# Tuning a minibinder against a Nonomuraea acetyltransferase

The target was an acetyltransferase from Nonomuraea, possibly a single domain of the full protein. Its binding site spanned helices, strands and loops, mixing aromatic and aliphatic side chains with charged groups and accessible backbone.

Target sequence: MNGTQIRPIRPEDEAAFTRFLTGLSLQTQVMRFFTGLGRPSPTLVHHLMKEALIAVREGEIVGHAMAFPGGTLGADIEIGVVVADQWQGFGLGPKLIDAVLMRAWLRGAQTVGMDVLGENRRVLRMIRRTWPEARLQVSSGSVEVVAMINAAVLFAE

The starting design was a helical minibinder of 76 residues: SEEEEAKRAIKEFIEFAKEMREEKEKGKSSGRGVRRLVRQEYRHKEARVASFKSPELRKLAEEILKRLLKIFLNIL

Folding the sequences together gives this model.
Amino acid sequence: MNGTQIRPIRPEDEAAFTRFLTGLSLQTQVMRFFTGLGRPSPTLVHHLMKEALIAVREGEIVGHAMAFPGGTLGADIEIGVVVADQWQGFGLGPKLIDAVLMRAWLRGAQTVGMDVLGENRRVLRMIRRTWPEARLQVSSGSVEVVAMINAAVLFAE
Amino acid sequence: SEEEEAKRAIKEFIEFAKEMREEKEKGKSSGRGVRRLVRQEYRHKEARVASFKSPELRKLAEEILKRLLKIFLNIL
Repeated sequence: MNGTQIRPIRPEDEAAFTRFLTGLSLQTQVMRFFTGLGRPSPTLVHHLMKEALIAVREGEIVGHAMAFPGGTLGADIEIGVVVADQWQGFGLGPKLIDAVLMRAWLRGAQTVGMDVLGENRRVLRMIRRTWPEARLQVSSGSVEVVAMINAAVLFAE
Repeated sequence: SEEEEAKRAIKEFIEFAKEMREEKEKGKSSGRGVRRLVRQEYRHKEARVASFKSPELRKLAEEILKRLLKIFLNIL
């Protein structure tokens, strides 16, 4: 994705980030959050801004990634990633994942967890390709995933 | 101080969980989704409290956050 910059979110990005979240389709919101968000409140917006990375293109936010301590199946961190509907399918999701995992690995994380709706076939296929040895466990309509962070792959340019 | 930071973390968690309950009650968000968001906020607050130098304050704040999580998950 030429012309796209990935960087940490800053407080002054709040308005642009709110527009990004509001602009996601209901389906994209459900796949990321397991629920629609409607018009997200400032409280929810601030929750999602905590140590987040954003993808920026032409002054607009087009993607978001974040990590939480702990997570599914005993992982060191859990991650969430979302890309604006019109930019999906161009490889931006994997780039955001790589960026958030590199930062987590530098902070000492060795494993990453993900909790993915079972119907999110595109993300589940990406996970299978990216982490063929990941542990998967089906739980109440979602798939809990734990994978090893591969620093050699993350730092390959 | 760490005591003021603990009170702030606890207050912020309560406010977040209450807002998620309101979103669920309005029918704009599912219970599954709001519980997931509340668990994520809990982990963030727990990590903040876990870094405290005072072992007694750390233990107390962690116990309060854990109990609050259980309460909110039972009503969400």

All structures and outcomes here were predicted computationally, and none was verified by experiment.

At the start, the binder's first helix lay against target Thr43, Leu44 and His47, and the following loop hydrogen bonded to target Phe34, Thr35 and Gly36. Its second helix ran from target Phe34 across to Phe68 and Lys50. Each mutant was made from, and compared with, the best design so far, called the template.

## 1. S29H

S29H, in the binder's loop, outperformed the template in silico. Histidine kept the serine's hydrogen bond to the backbone of target Gly36 and also rested against target Leu37, so the ring probably helped by adding surface while remaining polar. Nearby, binder Lys28 gained a hydrogen bond to the backbone of target Arg39, although binder Arg32 lost its bond to target Ser142. This mutant became the template.

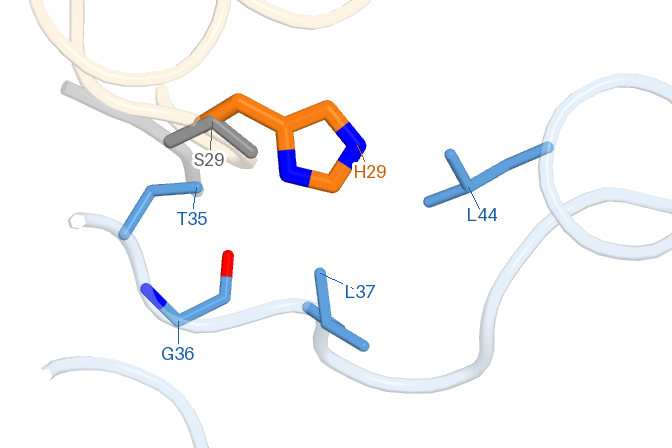
S29H is shown with the old side chain in gray, the new one in orange, and target Thr35, Gly36, Leu37 and Leu44 in blue. Each close-up shows one of several predicted models, with close polar atoms joined by dashes; the discussion ignores those that don't recur across predictions.

## 2. M20Y

With M20Y in the first helix, the mutant underperformed by a wide margin and was dropped. The methionine had only grazed target Leu44, and the tyrosine mutant could not be placed reliably on the target. A rigid ring may not have fitted where a flexible chain had, but there were no new contacts to confirm that.

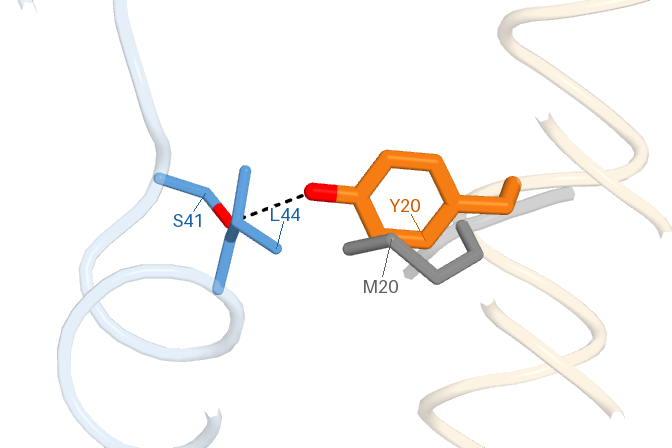
M20Y is shown beside target Ser41 and Leu44.

## 3. E23S, Q40D, R43L and K45V

Combining E23S, Q40D, R43L and K45V left performance about level with the template. In the second helix, binder Asp40 kept the glutamine's contact with target Phe68 but put a negative charge near target Glu78. Binder Leu43 leaned on target Phe68, giving up the arginine's salt bridge to Glu78 and its packing against Pro69 and Gly70.

Binder Arg36 and Arg39 paired with target Glu78 instead. K45V removed a positive charge near target Lys50, but binder Arg48 moved close to it, while binder position 23 had no stable contact either way. Gains and losses may have cancelled, and the template was kept.

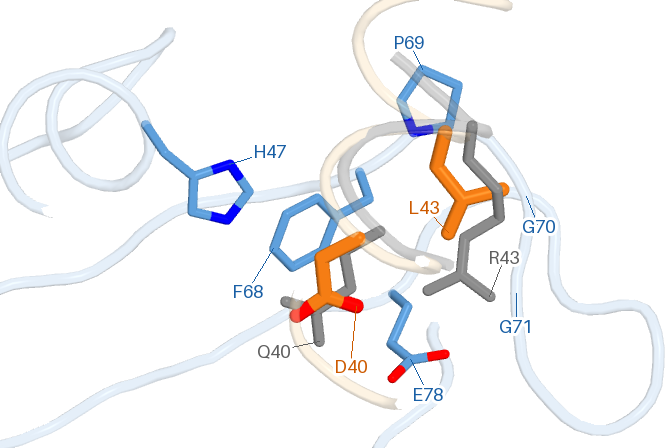
R43L and Q40D are shown with target His47, Phe68, Pro69 and Glu78.

## 4. Q40E and R43L

The pair Q40E and R43L outperformed the template. Binder Glu40 still touched target Phe68, and added a salt bridge to target Arg32 and a hydrogen bond to target His47. Binder Leu43 again traded the arginine's contacts for target Phe68, while binder Arg36 picked up target Phe33 and the backbone of Asp115.

Glutamate is one carbon longer than the aspartate of the previous mutant, which plausibly let it reach favorable partners. Neither mutation was tested alone, so they shared the credit, and both were carried forward.

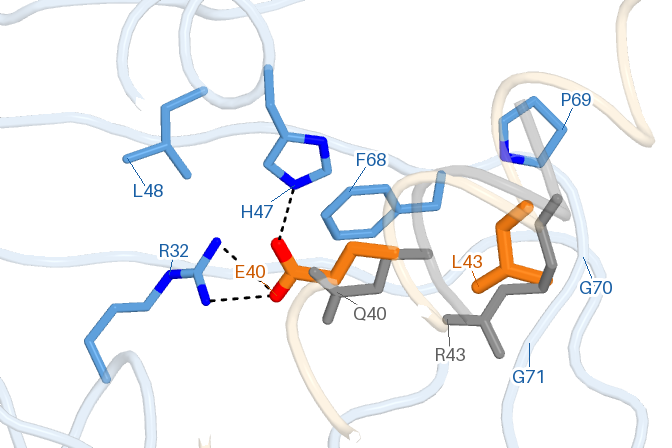
R43L and Q40E are shown with target Arg32, His47, Phe68 and Pro69.

## 5. E19I, E23K, R36D and E40M

A mutant carrying E19I, E23K, R36D and E40M underperformed severely in silico and was discarded. No trustworthy complex emerged. In the template, binder Glu19 had hydrogen bonded to target Ser41 and Thr43, binder Arg36 had lain on target Phe33 and Phe34, and binder Glu40 had engaged target Arg32 and His47. Only binder Glu23 had lacked a partner. Replacing so much interface chemistry at once was probably too disruptive, but no single mutation could be blamed.

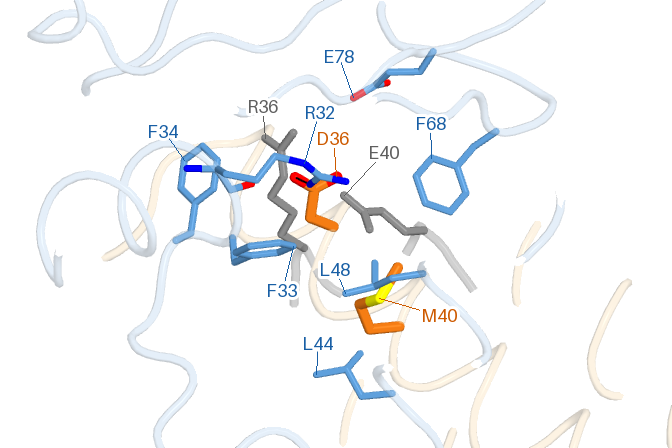
R36D and E40M are shown with target Arg32, Phe33, Phe34, Phe68 and Glu78.

## 6. H44L

H44L, in the second helix, outperformed the template and was adopted. Leucine sat against target Lys50 and Phe68 just as histidine had, and binder Glu41 lost its salt bridge to target Lys50, so the contacts alone did not explain the gain. A nonpolar side chain may simply have been a better match for the phenyl ring and the lysine's hydrocarbon stem.

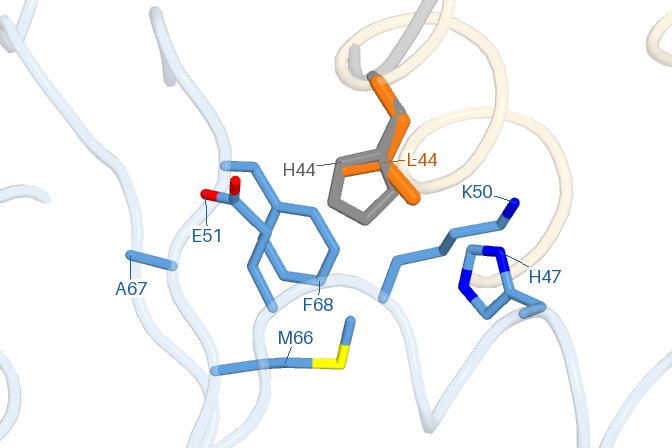
H44L is shown with target His47, Lys50, Met66 and Phe68.

## 7. S30T

The loop mutation S30T performed on a par with the template. Threonine preserved the serine's hydrogen bond to the backbone of target Phe34, and its own backbone still bonded to target Thr35. It also packed against that threonine, presumably through its extra methyl group, without evident benefit. Serine stayed.

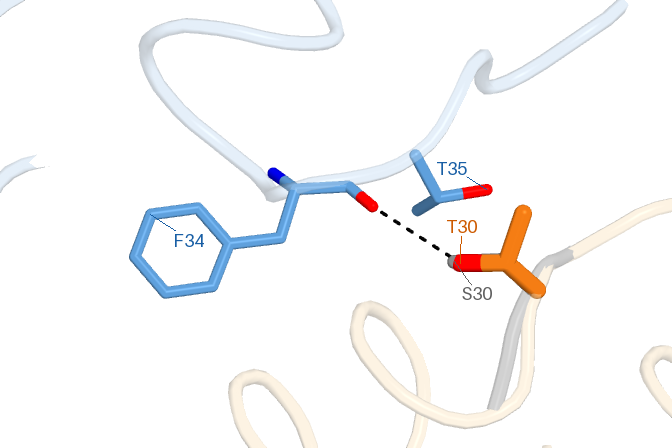
S30T is shown beside target Phe34 and Thr35.

## 8. I14V and I71M

I14V in the first helix and I71M in the third together made no appreciable difference. Neither position held a lasting contact with the target before or after, and both remained hydrophobic. The template was unchanged.

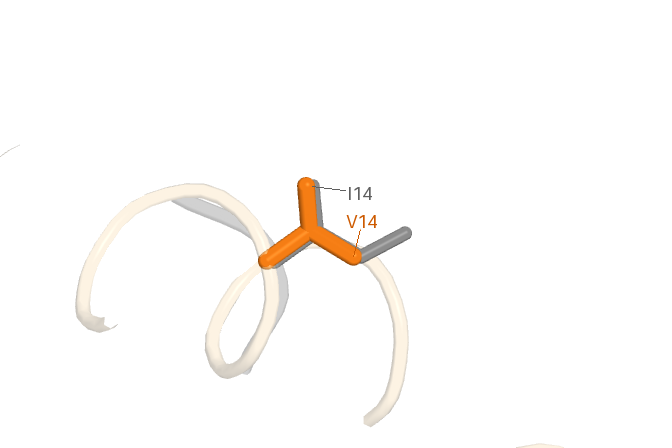
I14V is shown with no target residue close enough to draw.

## 9. F16T, S30T, R36W and L43N

Together, F16T, S30T, R36W and L43N greatly underperformed the template and were rejected. The mutant had no dependable placement on the target. Binder Phe16 had covered target Thr43 and His47, and binder Leu43 had met target Phe68, so polar replacements may have cost useful packing. Tryptophan may also have been too bulky where binder Arg36 had lain along target Phe33 and Phe34. S30T, neutral by itself, was the least likely cause.

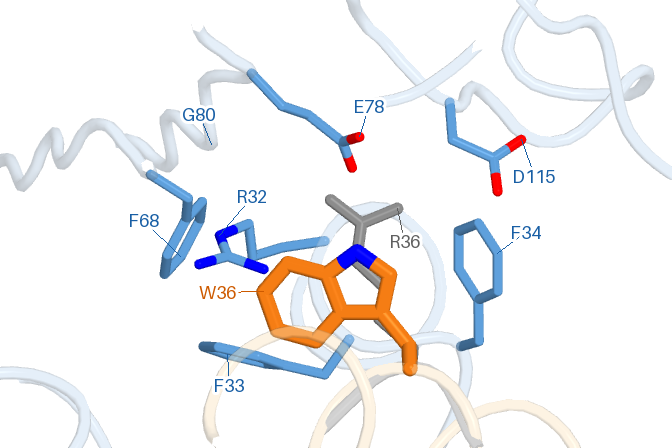
R36W, laid onto the earlier design's pose, is shown with target Arg32, Phe33, Phe34, Glu78 and Asp115.

## 10. E19D, E23S, R36K and K45V

In silico, the combination of E19D, E23S, R36K and K45V outperformed the template. Binder Asp19 kept the hydrogen bond to target Ser41 and still touched Thr43, though it no longer bonded to it. Binder Lys36 stayed on target Phe33 and Phe34, near the like charge of target Arg32, but lost the arginine's bonds to the backbone of target Arg32 and Asp115. Binder positions 23 and 45 had no stable partners before or after.

Elsewhere, binder Glu12 and Glu41 formed salt bridges to target Lys50, and binder His29 moved its hydrogen bond from the backbone of target Gly36 to that of Leu37. The benefit may therefore have been indirect, through better charge pairing. All four mutations entered the template.

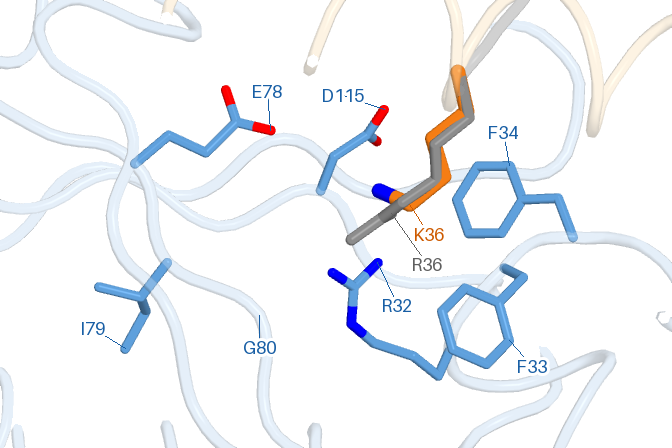
R36K is shown with target Arg32, Phe33, Phe34, Glu78 and Asp115.

## 11. F16Y and K36G

F16Y with K36G underperformed, and neither was kept. Binder Tyr16 touched target Thr43, Leu44 and His47 as phenylalanine had, whereas binder Gly36 lost the lysine's packing on target Phe33 and Phe34. Glycine also tends to destabilize helices, making it the likelier cause even though it removed a charge near target Arg32. The two mutations were not tested separately.

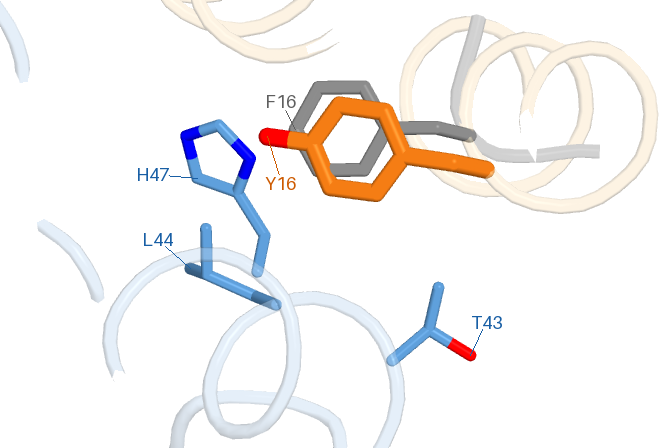
F16Y is shown with target Thr43, Leu44 and His47.

## 12. L37A

The second-helix mutant L37A underperformed the template. Binder Leu37 had nestled against target Leu44, while alanine only brushed target His47. The short side chain probably left a hydrophobic contact unfilled, and leucine was retained.

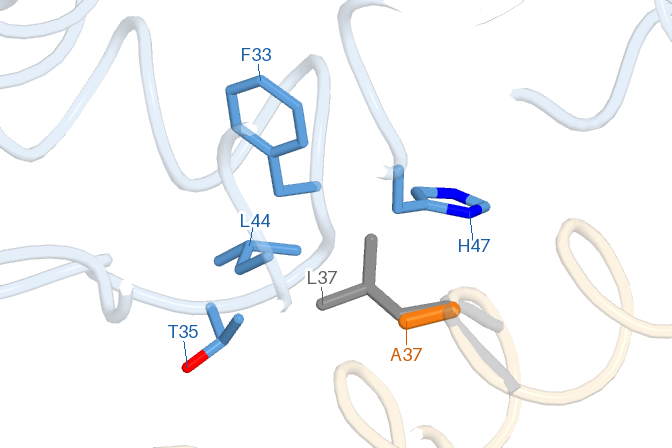
L37A is shown with target Phe33, Thr35, Leu44 and His47.

## 13. S30H, R32T, R39S and E41Y

With S30H, R32T, R39S and E41Y, the mutant underperformed heavily and was set aside. Binder His30 kept its backbone bond to target Thr35 but lost the bond to Phe34, while binder Thr32 still touched target Phe34. Binder Ser39 gave up the salt bridge to target Glu78.

Binder Tyr41 lay on target His47 and hydrogen bonded to Lys50, but the salt bridges to that lysine from binder positions 41 and 12 disappeared. Lost charge pairing and a looser loop were both plausible contributors.

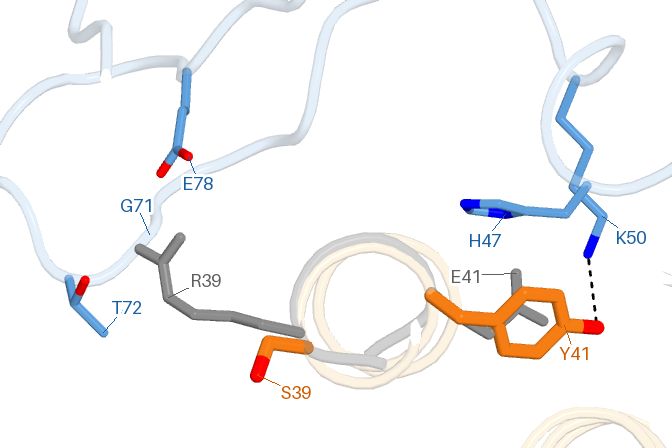
E41Y and R39S are shown with target His47, Lys50 and Glu78.

## 14. G31P

G31P roughly matched the template in silico and was not adopted. Neither residue made a consistent target contact, though binder His29 shifted its hydrogen bond back to target Gly36. The position lay at the start of the second helix, where proline is often tolerated.

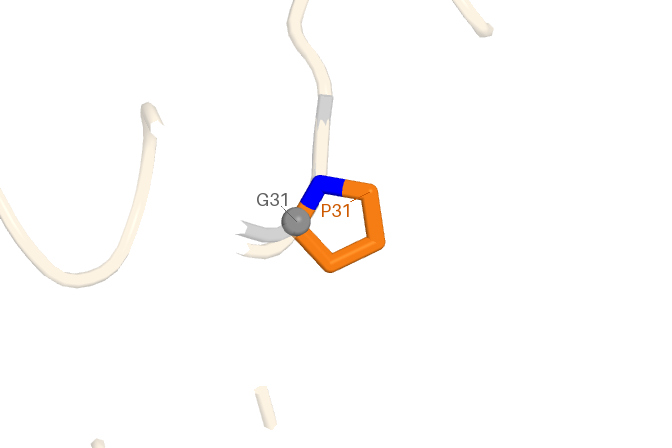
G31P is shown with no target residue near enough to include.

## 15. S30T

Tried on the newer template, S30T again neither outperformed nor underperformed. The hydrogen bonds to target Phe34 and Thr35 survived, packing on Thr35 was added, and binder Arg32 reached target Gly141. Either small hydroxyl side chain seemed sufficient, and serine remained.

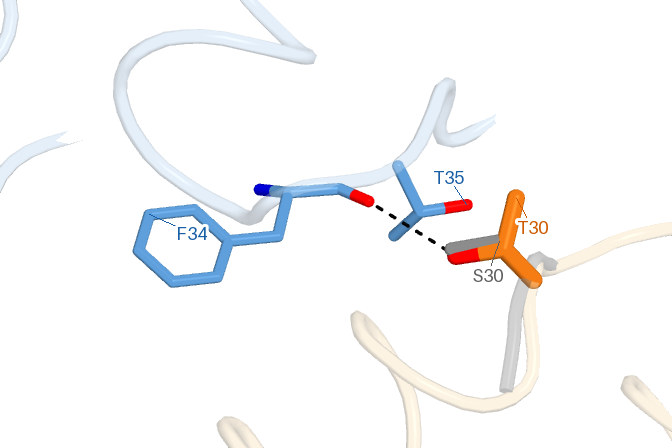
S30T is shown with target Phe34 and Thr35.

## 16. I10L

Performance was essentially unchanged by I10L. This first-helix position had no regular target partner as either isoleucine or leucine, and the mutation was not carried forward.

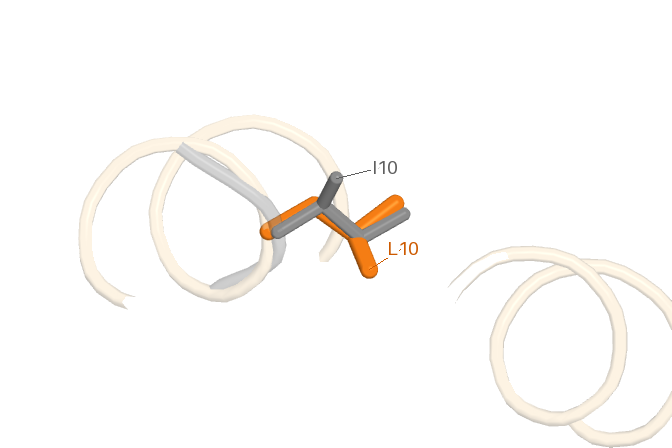
I10L is shown with no target residue within drawing range.

## The best design and what the target wanted

The best design was mutant 10, which far outperformed the starting design in silico and had a confidently predicted interface. It carried E19D, E23S, S29H, R36K, Q40E, R43L, H44L and K45V.

Final sequence: SEEEEAKRAIKEFIEFAKDMRESKEKGKHSGRGVRKLVREEYLLVEARVASFKSPELRKLAEEILKRLLKIFLNIL

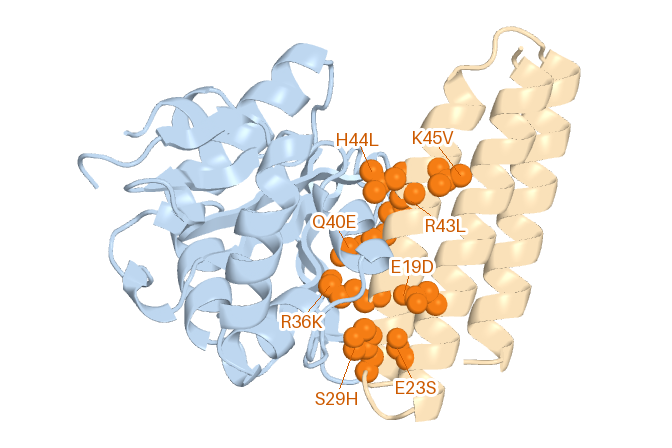
The final complex is shown with the target in pale blue, the binder in pale orange, and side chains that differ from the start as orange spheres.

The predictions favored a second helix that combined nonpolar packing with matched charges. Binder Leu37 met target Leu44, binder Leu43 and Leu44 covered target Phe68, and a long lysine or arginine at binder position 36 lay across target Phe33 and Phe34. Around them, binder Glu40 reached target Arg32 and His47, binder Arg39 paired with target Glu78, and binder Glu41, joined by Glu12 from the first helix, paired with target Lys50.

In the binder's loop, they favored histidine at 29 and serine or threonine at 30, hydrogen bonding to the target's backbone. In its first helix, the better designs kept phenylalanine at 16 against target Thr43 and His47, and an acidic residue at 19 beside target Ser41.

The predictions argued against tyrosine at binder position 20 and alanine at 37. Evidence from combined mutations, and so less certain, also counted against glycine, aspartate or tryptophan at 36, small polar residues at 16 and 43, and removing the charges at 39 to 41. Conservative changes away from the interface brought no predicted gain.